The target is a ProQ/FinO domain-containing protein from Rhizobium sp. MHM7A: MRRSSLAWRRRMAKRLGQQDREAVLDFHKLLAKNHPQTFSDPASPVARLAPLKVGIHRDLCEKYPDVSKKTIRNFVNGYVYHPAYLRLTAVAQTNRIDLEGQVSGVVTEEQAQHSLALMEKHAAERKARQQSKSA

The starting design is a 77-residue minibinder: SILTFSELKKMSDDEIIKKMKKRLVDKGLVSEKTFSKLVKKVKKRFKDRKSFAEAWYSIYSSVYFDGIDAEFLLEDD

Predicted starting complex, target first:
Amino acid sequence: MRRSSLAWRRRMAKRLGQQDREAVLDFHKLLAKNHPQTFSDPASPVARLAPLKVGIHRDLCEKYPDVSKKTIRNFVNGYVYHPAYLRLTAVAQTNRIDLEGQVSGVVTEEQAQHSLALMEKHAAERKARQQSKSA
Amino acid sequence: SILTFSELKKMSDDEIIKKMKKRLVDKGLVSEKTFSKLVKKVKKRFKDRKSFAEAWYSIYSSVYFDGIDAEFLLEDD
């Protein structure tokens, strides 16, 4: 399968090179340190605390101008792709939080439906790979 | 209603572009100029139908539902 090289690509799992994965992990640790109400440490068993503010990438770019936009994109894409995050956004009217842990919007009905569709897509892809391997 | 990846996979490239223009440009989320750049970039990089549909589904997810600026997606680092 051809891996997308663009910033909007699927960046799940093994698509990032080692340097890019390390940069994302370091950034995640920094966010957990500086914004503990919003981000848990990446080693924590609670992977995702709550849905994030729509457009939080702008806040991240503003607060962390010395962190490459590539790293911020890779972080956000991986964070919102995670199954634990999708489960949180699959429930309409769930509060979204900003970098200070304050409520900033809700998951809309349309957004919850999209999250469920993404979960279904990912499940179908896992099943197809599993069946392809067994055949 | 929302677009699903299963629906996008069944569409031609031109049908996908038309649907995305309606959801992104007509809704004011993406300027016509930026949308034209996205179309050009996706066409250049994703030649088969499945990868073309997958790229547009990713853009749709990011911009429409997560509020990510389309210009942010266009940047190369």
């Amino acid at each position: 399968m051809r891996r997308s090289s663009l910033a909007w690509r699927r960046r799940m799992a093994k698509r990032l090179g080692q340097q890019d994965r390390e940069a994302v992990l370091d950034f995640h640790k920094l966010l957990a340190k500086n914004h503990p109400q919003t981000f848990s440490d990446p080693a924590s068993p609670v992977a995702r605390l709550a849905p994030l503010k729509v457009g939080i990438h702008r806040d991240l770019c503003e607060k962390y101008p010395d962190v490459s936009k590539k790293t911020i994109r890779n972080f956000v894409n991986g964070y919102v792709y995670h199954p634990a995050y999708l489960r949180l956004t699959a429930v309409a009217q769930t509060n979204r939080i900003d970098l200070e842990g304050q409520v900033s919007g809700v998951v809309t009905e349309e957004q919850a439906q999209h999250s469920l569709a993404l979960m279904e897509k990912h499940a179908a892809e896992r099943k197809a790979r599993q069946q392809s391997k067994s055949a | 209603s929302i677009l699903t990846f299963s629906e996008l996979k069944k569409m031609s490239d031109d049908e996908i572009i038309k649907k995305m223009k309606k959801r992104l440009v007509d809704k004011g989320l993406v300027s016509e100029k930026t949308f034209s750049k996205l179309v050009k970039k996706v066409k250049k990089r994703f030649k088969d139908r499945k990868s073309f549909a997958e790229a547009w589904y990713s853009i749709y997810s990011s911009v429409y539902f997560d509020g990510i600026d389309a210009e942010f997606l266009l940047e190369d680092d």

The site is largely helical and rich in basic side chains. On the target, His57, Arg58 and the Lys69 to Arg73 stretch face the binder's tail, while the helix running from Glu110 to Glu125 faces the binder's fourth helix. All structures here are modelled, and every statement about binding is a prediction drawn from them rather than a measurement. Substitutions are always in the binder, and the residues they contact belong to the target.

What does histidine do in place of Phe46, a loop residue that grazes target Trp8? It is expected to help, and this variant becomes the running best. The histidine makes no lasting contact and the binder shifts on the target, so local contacts do not explain the gain.

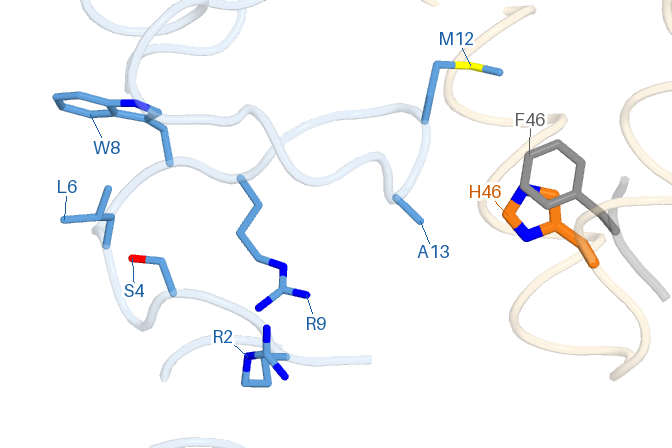
Histidine in place of Phe46 near target Trp8 and Arg9, with the old side chain gray, the new one orange and target residues blue. Throughout, dashed lines are the polar contacts of just the one model drawn; the description keeps to bonds found in a majority of the models.

What about aspartate in place of Ser58, with glutamate in place of both Asp69 and Asp77? Ser58 has no steady partner, Asp69 hydrogen-bonds to target His57 and pairs with Arg58, and Asp77 rests against Lys70. The set is expected to hurt badly. The binder shifts, Asp58 bonds to the backbone of target Ala7, and Glu77 loses contact. Glu69 keeps the salt bridge but not the hydrogen bonds, so length may matter here as well as charge.

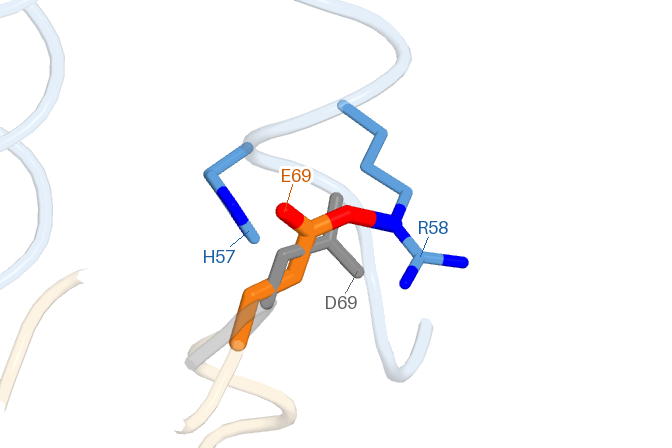
Glutamate in place of Asp69, beside target His57 and Arg58.

How does the binder fare with isoleucine in place of Thr4, glutamate in place of Leu73 and glutamine in place of Glu75? Thr4 brushes target Ala117, Leu73 brushes Arg73, and Glu75 forms a salt bridge with that arginine. This variant is expected to hurt greatly, and cannot be placed reliably on the target. Neutralizing Glu75 and charging a hydrophobic helix position could both contribute.

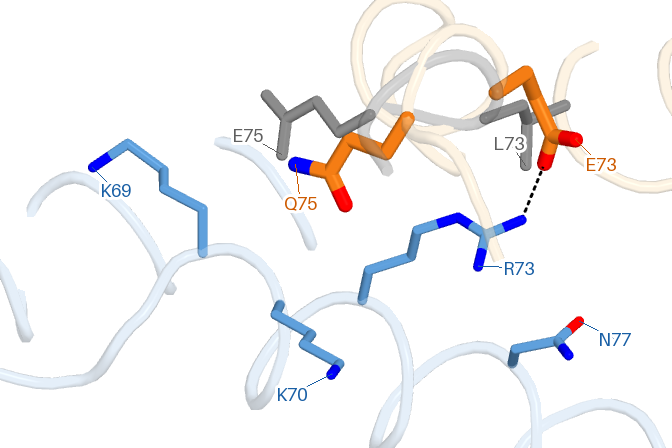
Glutamine in place of Glu75 and glutamate in place of Leu73, near target Lys69 and Arg73.

And glycine in place of Ser62, which lightly touches target Asn77 from the fourth helix? That is expected to hurt. Little contact is lost, so the likelier cause is glycine's flexibility loosening a helix that carries much of the interface.

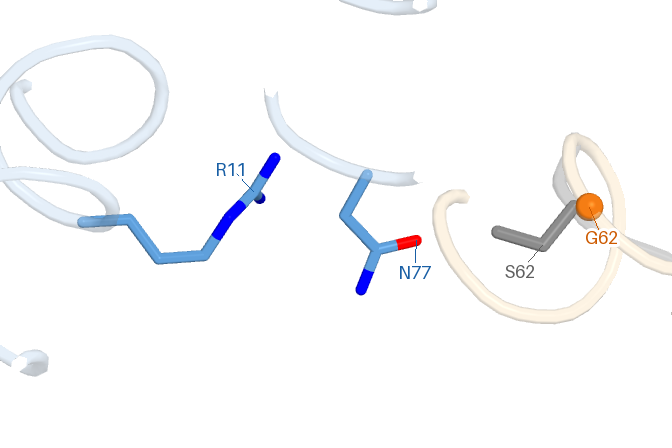
Glycine in place of Ser62, near target Arg11 and Asn77.

What follows from histidine in place of Tyr57, alanine in place of Phe65 and leucine in place of Gly67? Tyr57 lies against target His114, Leu118 and Lys121, Phe65 against Glu110, Gln111 and His114, and Gly67 skims the surface around Gly55. Together they are expected to hurt severely. No dependable binding arrangement emerges, perhaps because two large contact residues shrink while leucine crowds a tight spot.

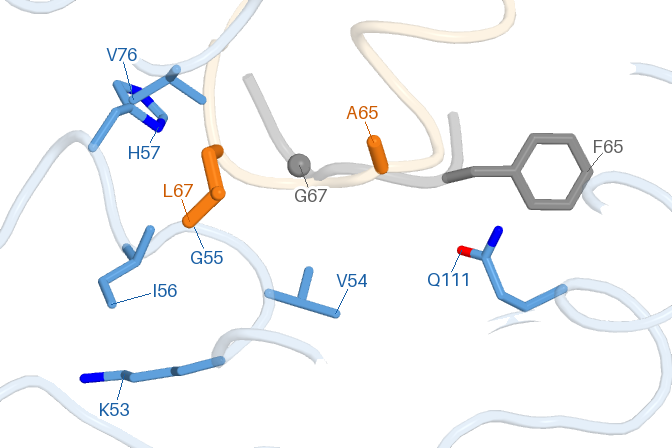
Leucine in place of Gly67 and alanine in place of Phe65, overlaid on the earlier design's pose near target Gly55, His57 and Gln111.

What happens with aspartate in place of Ser61, leucine in place of Phe65 and methionine in place of Leu73? Ser61 hydrogen-bonds to target His114, which Phe65 also touches, and Leu73 grazes Arg73. The combination is expected to hurt a great deal. The binder's placement becomes uncertain, and the three effects cannot be separated.

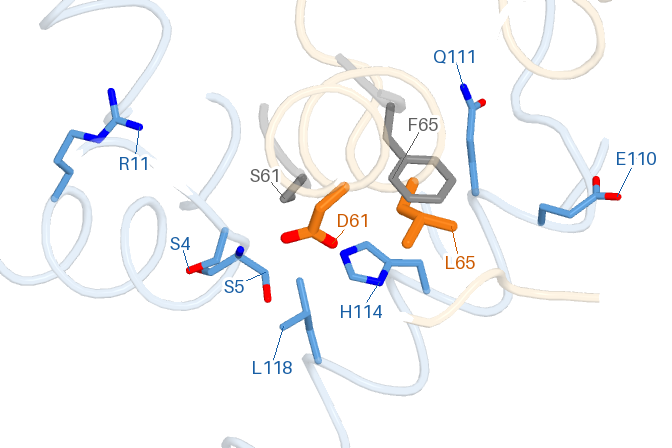
Leucine in place of Phe65 and aspartate in place of Ser61, near target Glu110, Gln111 and His114.

Suppose aspartate in place of Ser61 and leucine in place of Phe65 come instead with asparagine in place of Asp77, the neighbor of target Lys70? This too is expected to hurt heavily, again without a trustworthy placement. Suspicion falls on the shared pair, both of which alter contacts with target His114.

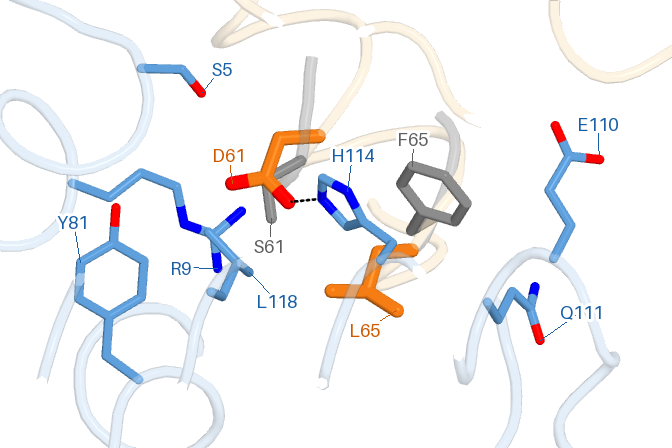
Leucine in place of Phe65 and aspartate in place of Ser61, with target His114 and Leu118.

How about aspartate in place of Glu54, leucine in place of Phe65 and methionine in place of Leu74? Glu54 pairs with target Lys121, Phe65 covers Glu110, Gln111 and His114, and Leu74 has no steady partner. The variant is expected to help, and all three carry forward in the new running best. Asp54 keeps the salt bridge and Met74 makes no lasting contact. Leu65 nestles against target Gln111 and Ser115 and bonds through its backbone to Arg96, while binder Tyr64 gains contact with Gln111 and His114. This closer fit may explain the gain, though no substitution is isolated. Since Leu65 is tolerated here, Asp61 looks the likelier problem in the previous two variants.

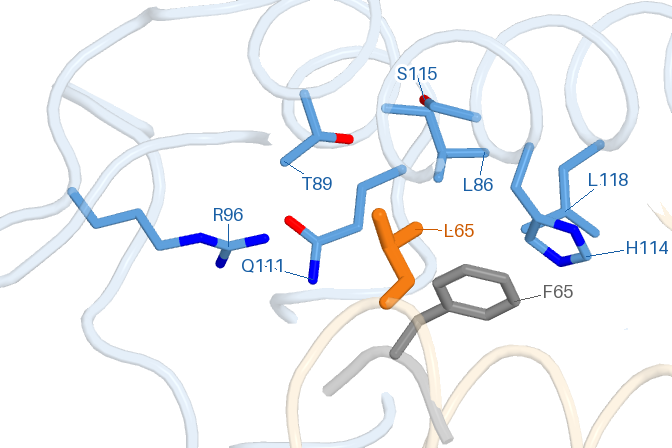
Leucine in place of Phe65, among target Arg96, Gln111 and Ser115.

What comes of tyrosine in place of Asp54, isoleucine in place of Tyr57 and glycine in place of Asp66? The old residues respectively pair with target Lys121, cover His114, Leu118 and Lys121, and touch Val80. These changes are expected to hurt sharply. Tyr54 meets the lysine without a salt bridge, and Ile57 and Gly66 make only faint contact. Lost charge pairing and thinner packing probably add up.

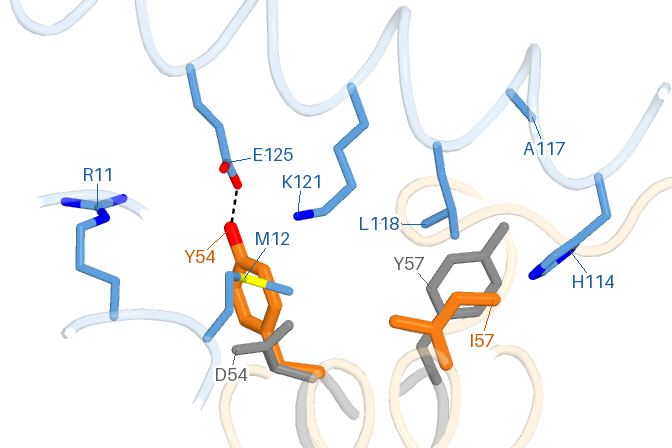
Tyrosine in place of Asp54 and isoleucine in place of Tyr57, near target His114, Leu118 and Lys121.

Does arginine in place of Lys43, a third-helix residue with no steady target contact, change anything? It is expected to make no real difference, and is not kept. Arginine preserves the charge and likewise stays clear of the target.

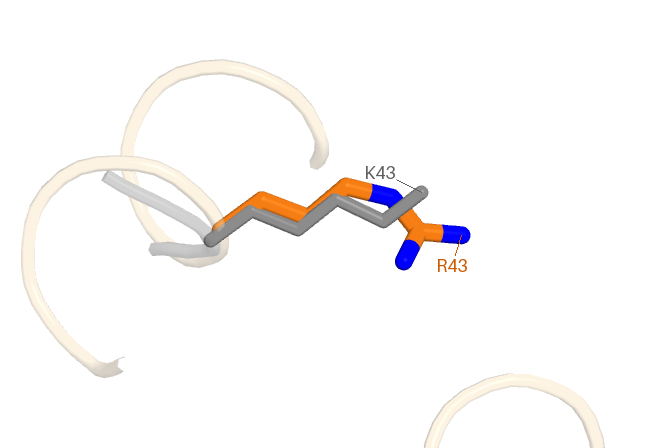
Arginine in place of Lys43, with no target residue close enough to draw.

What of tyrosine in place of His46, isoleucine in place of Leu73 and aspartate in place of Glu75? His46 has no lasting partner, Leu73 brushes target Arg73 and Asn77, and Glu75 holds Arg73 by a salt bridge and a backbone hydrogen bond. The set is expected neither to help nor to hurt, so the running best stands. Tyr46 grazes target Arg11 and Ile73 still brushes Arg73. Asp75 loses the salt bridge, but binder Asp66 gains one with target Arg96, which may compensate.

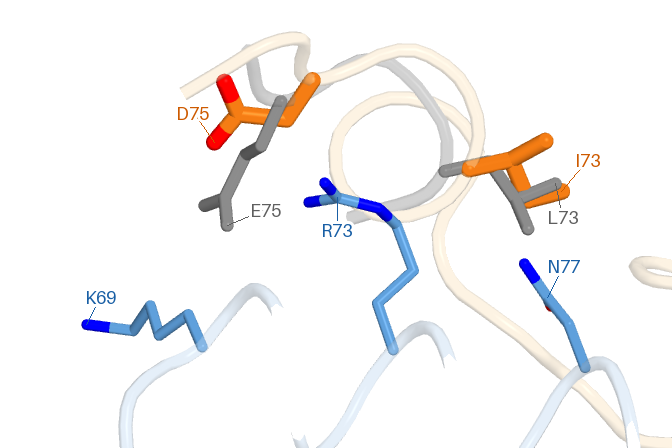
Aspartate in place of Glu75 and isoleucine in place of Leu73, near target Lys69, Arg73 and Asn77.

And tyrosine in place of Phe5, which leans on target Lys121 from the first helix? Binding is expected to stay about level, and Phe5 remains. Tyrosine makes the same contact, so its hydroxyl apparently adds little.

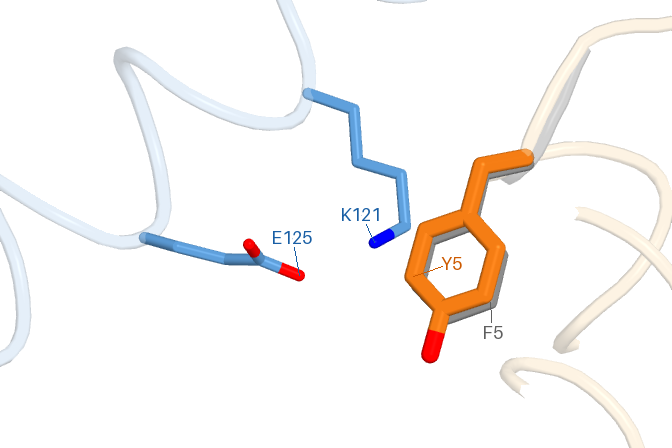
Tyrosine in place of Phe5, beside target Lys121 and Glu125.

What results from phenylalanine in place of Ile2, aspartate in place of Phe5 and glycine in place of Ala55? Ile2 touches target Gln113, Phe5 touches Lys121, and Ala55 has no steady partner. The trio is expected to hurt considerably. Phe2 contacts target His114 instead, and Asp5 gains a salt bridge with Lys121. Those contacts do not explain the loss, but removing an aromatic ring and putting glycine in a helix may weaken the binder's fold.

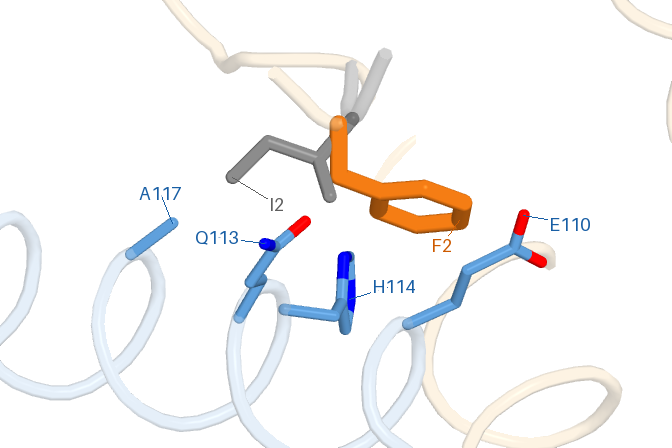
Phenylalanine in place of Ile2, near target Gln113 and His114.

What does phenylalanine do in place of Ser58, which skims target Tyr81? It is expected to leave binding much the same, and is set aside. The ring reaches target Trp8, Arg9 and Tyr81, but binder Glu75 loses its hold on Arg73, possibly cancelling the benefit.

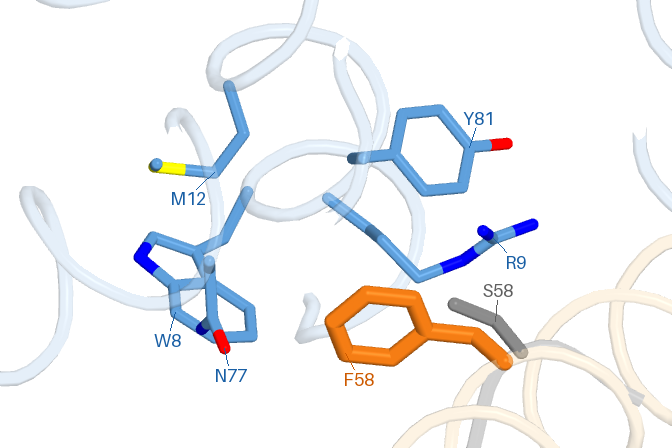
Phenylalanine in place of Ser58, with target Trp8, Arg9 and Tyr81.

How does valine fare in place of Leu65, which sits against target Gln111 and Ser115? It is expected to hurt. Valine keeps the backbone bond to target Arg96 but touches His114 instead, and binder Tyr64 loses its packing with Gln111. A short, beta-branched side chain probably lacks the reach and suits the helix less well.

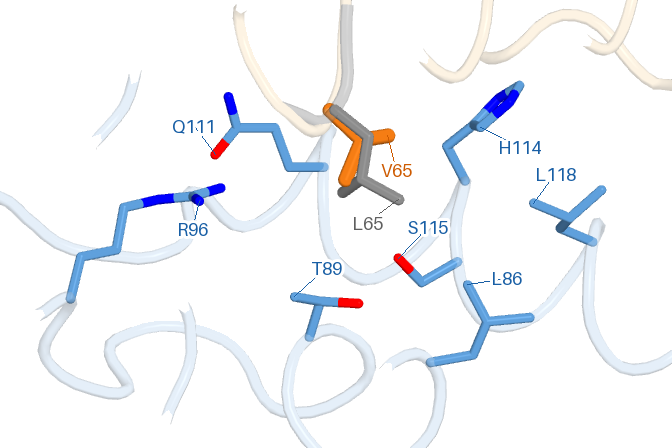
Valine in place of Leu65, near target Gln111, His114 and Ser115.

And lysine in place of that same Leu65? Little change is expected, and leucine stays. Lysine lies along target Leu86, His114 and Ser115 and hydrogen-bonds to the backbone of Val80. Its long chain seems to stand in for leucine, but binder Tyr57 and Ser61 lose their contacts with target His114, perhaps offsetting the gains.

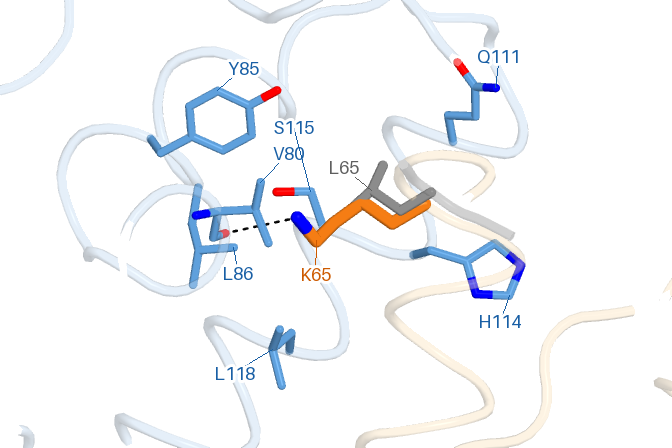
Lysine in place of Leu65, among target Val80, Leu86, His114 and Ser115.

What about phenylalanine in place of Tyr64, which hydrogen-bonds to target Glu110 and rests on Glu110, Gln111 and His114? This is expected to help, and it becomes the running best. The ring keeps its packing and the backbone bond to Gln111, giving up only the bond to Glu110. That bond may not have repaid the cost of stripping water from the hydroxyl.

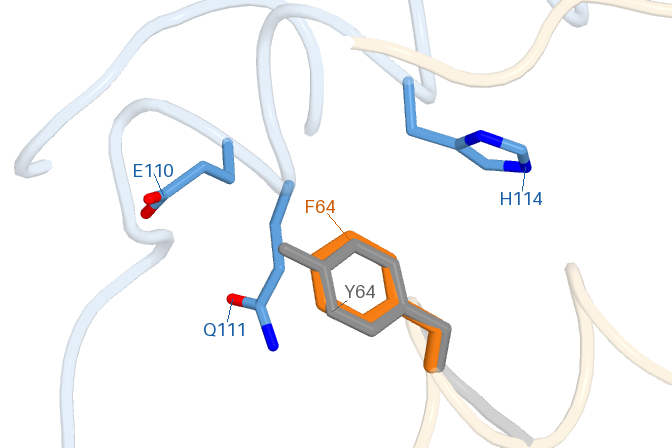
Phenylalanine in place of Tyr64, against target Glu110, Gln111 and His114.

The best design overall carries His46, Asp54, Phe64, Leu65 and Met74. Its modelled interface is confident, and it is predicted to bind far better than the start: SILTFSELKKMSDDEIIKKMKKRLVDKGLVSEKTFSKLVKKVKKRHKDRKSFADAWYSIYSSVFLDGIDAEFLMEDD

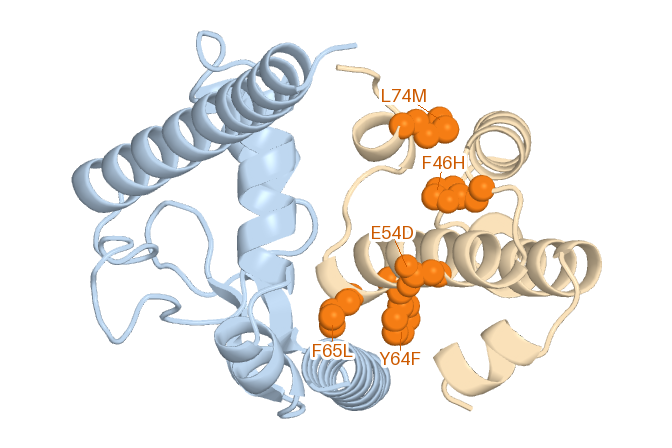
The final complex, with the target pale blue, the binder pale orange and side chains that differ from the start as orange spheres.

For this target, the predictions favor a largely nonpolar face against the helix bearing His114. On the binder, that means aromatic rings at 57 and 60, phenylalanine at 64, a side chain with leucine's reach at 65, and a small, neutral serine at 61 to hydrogen-bond with target His114. Acidic binder residues meet the basic surroundings: Asp54 with target Lys121, Asp69 with His57 and Arg58, and Asp77 with Lys70 and Arg73. Binder Phe72 covers target His57, Cys61, Ile72 and Arg73, though it is never varied.

The predictions disfavor glycine at binder position 62 and valine at 65. Less certainly, because these come only in combinations, they disfavor aspartate at 61, a smaller residue at 57, glutamate at 69 and glycine elsewhere in the fourth helix. Extra contacts alone, as with phenylalanine at 58, bring no predicted gain.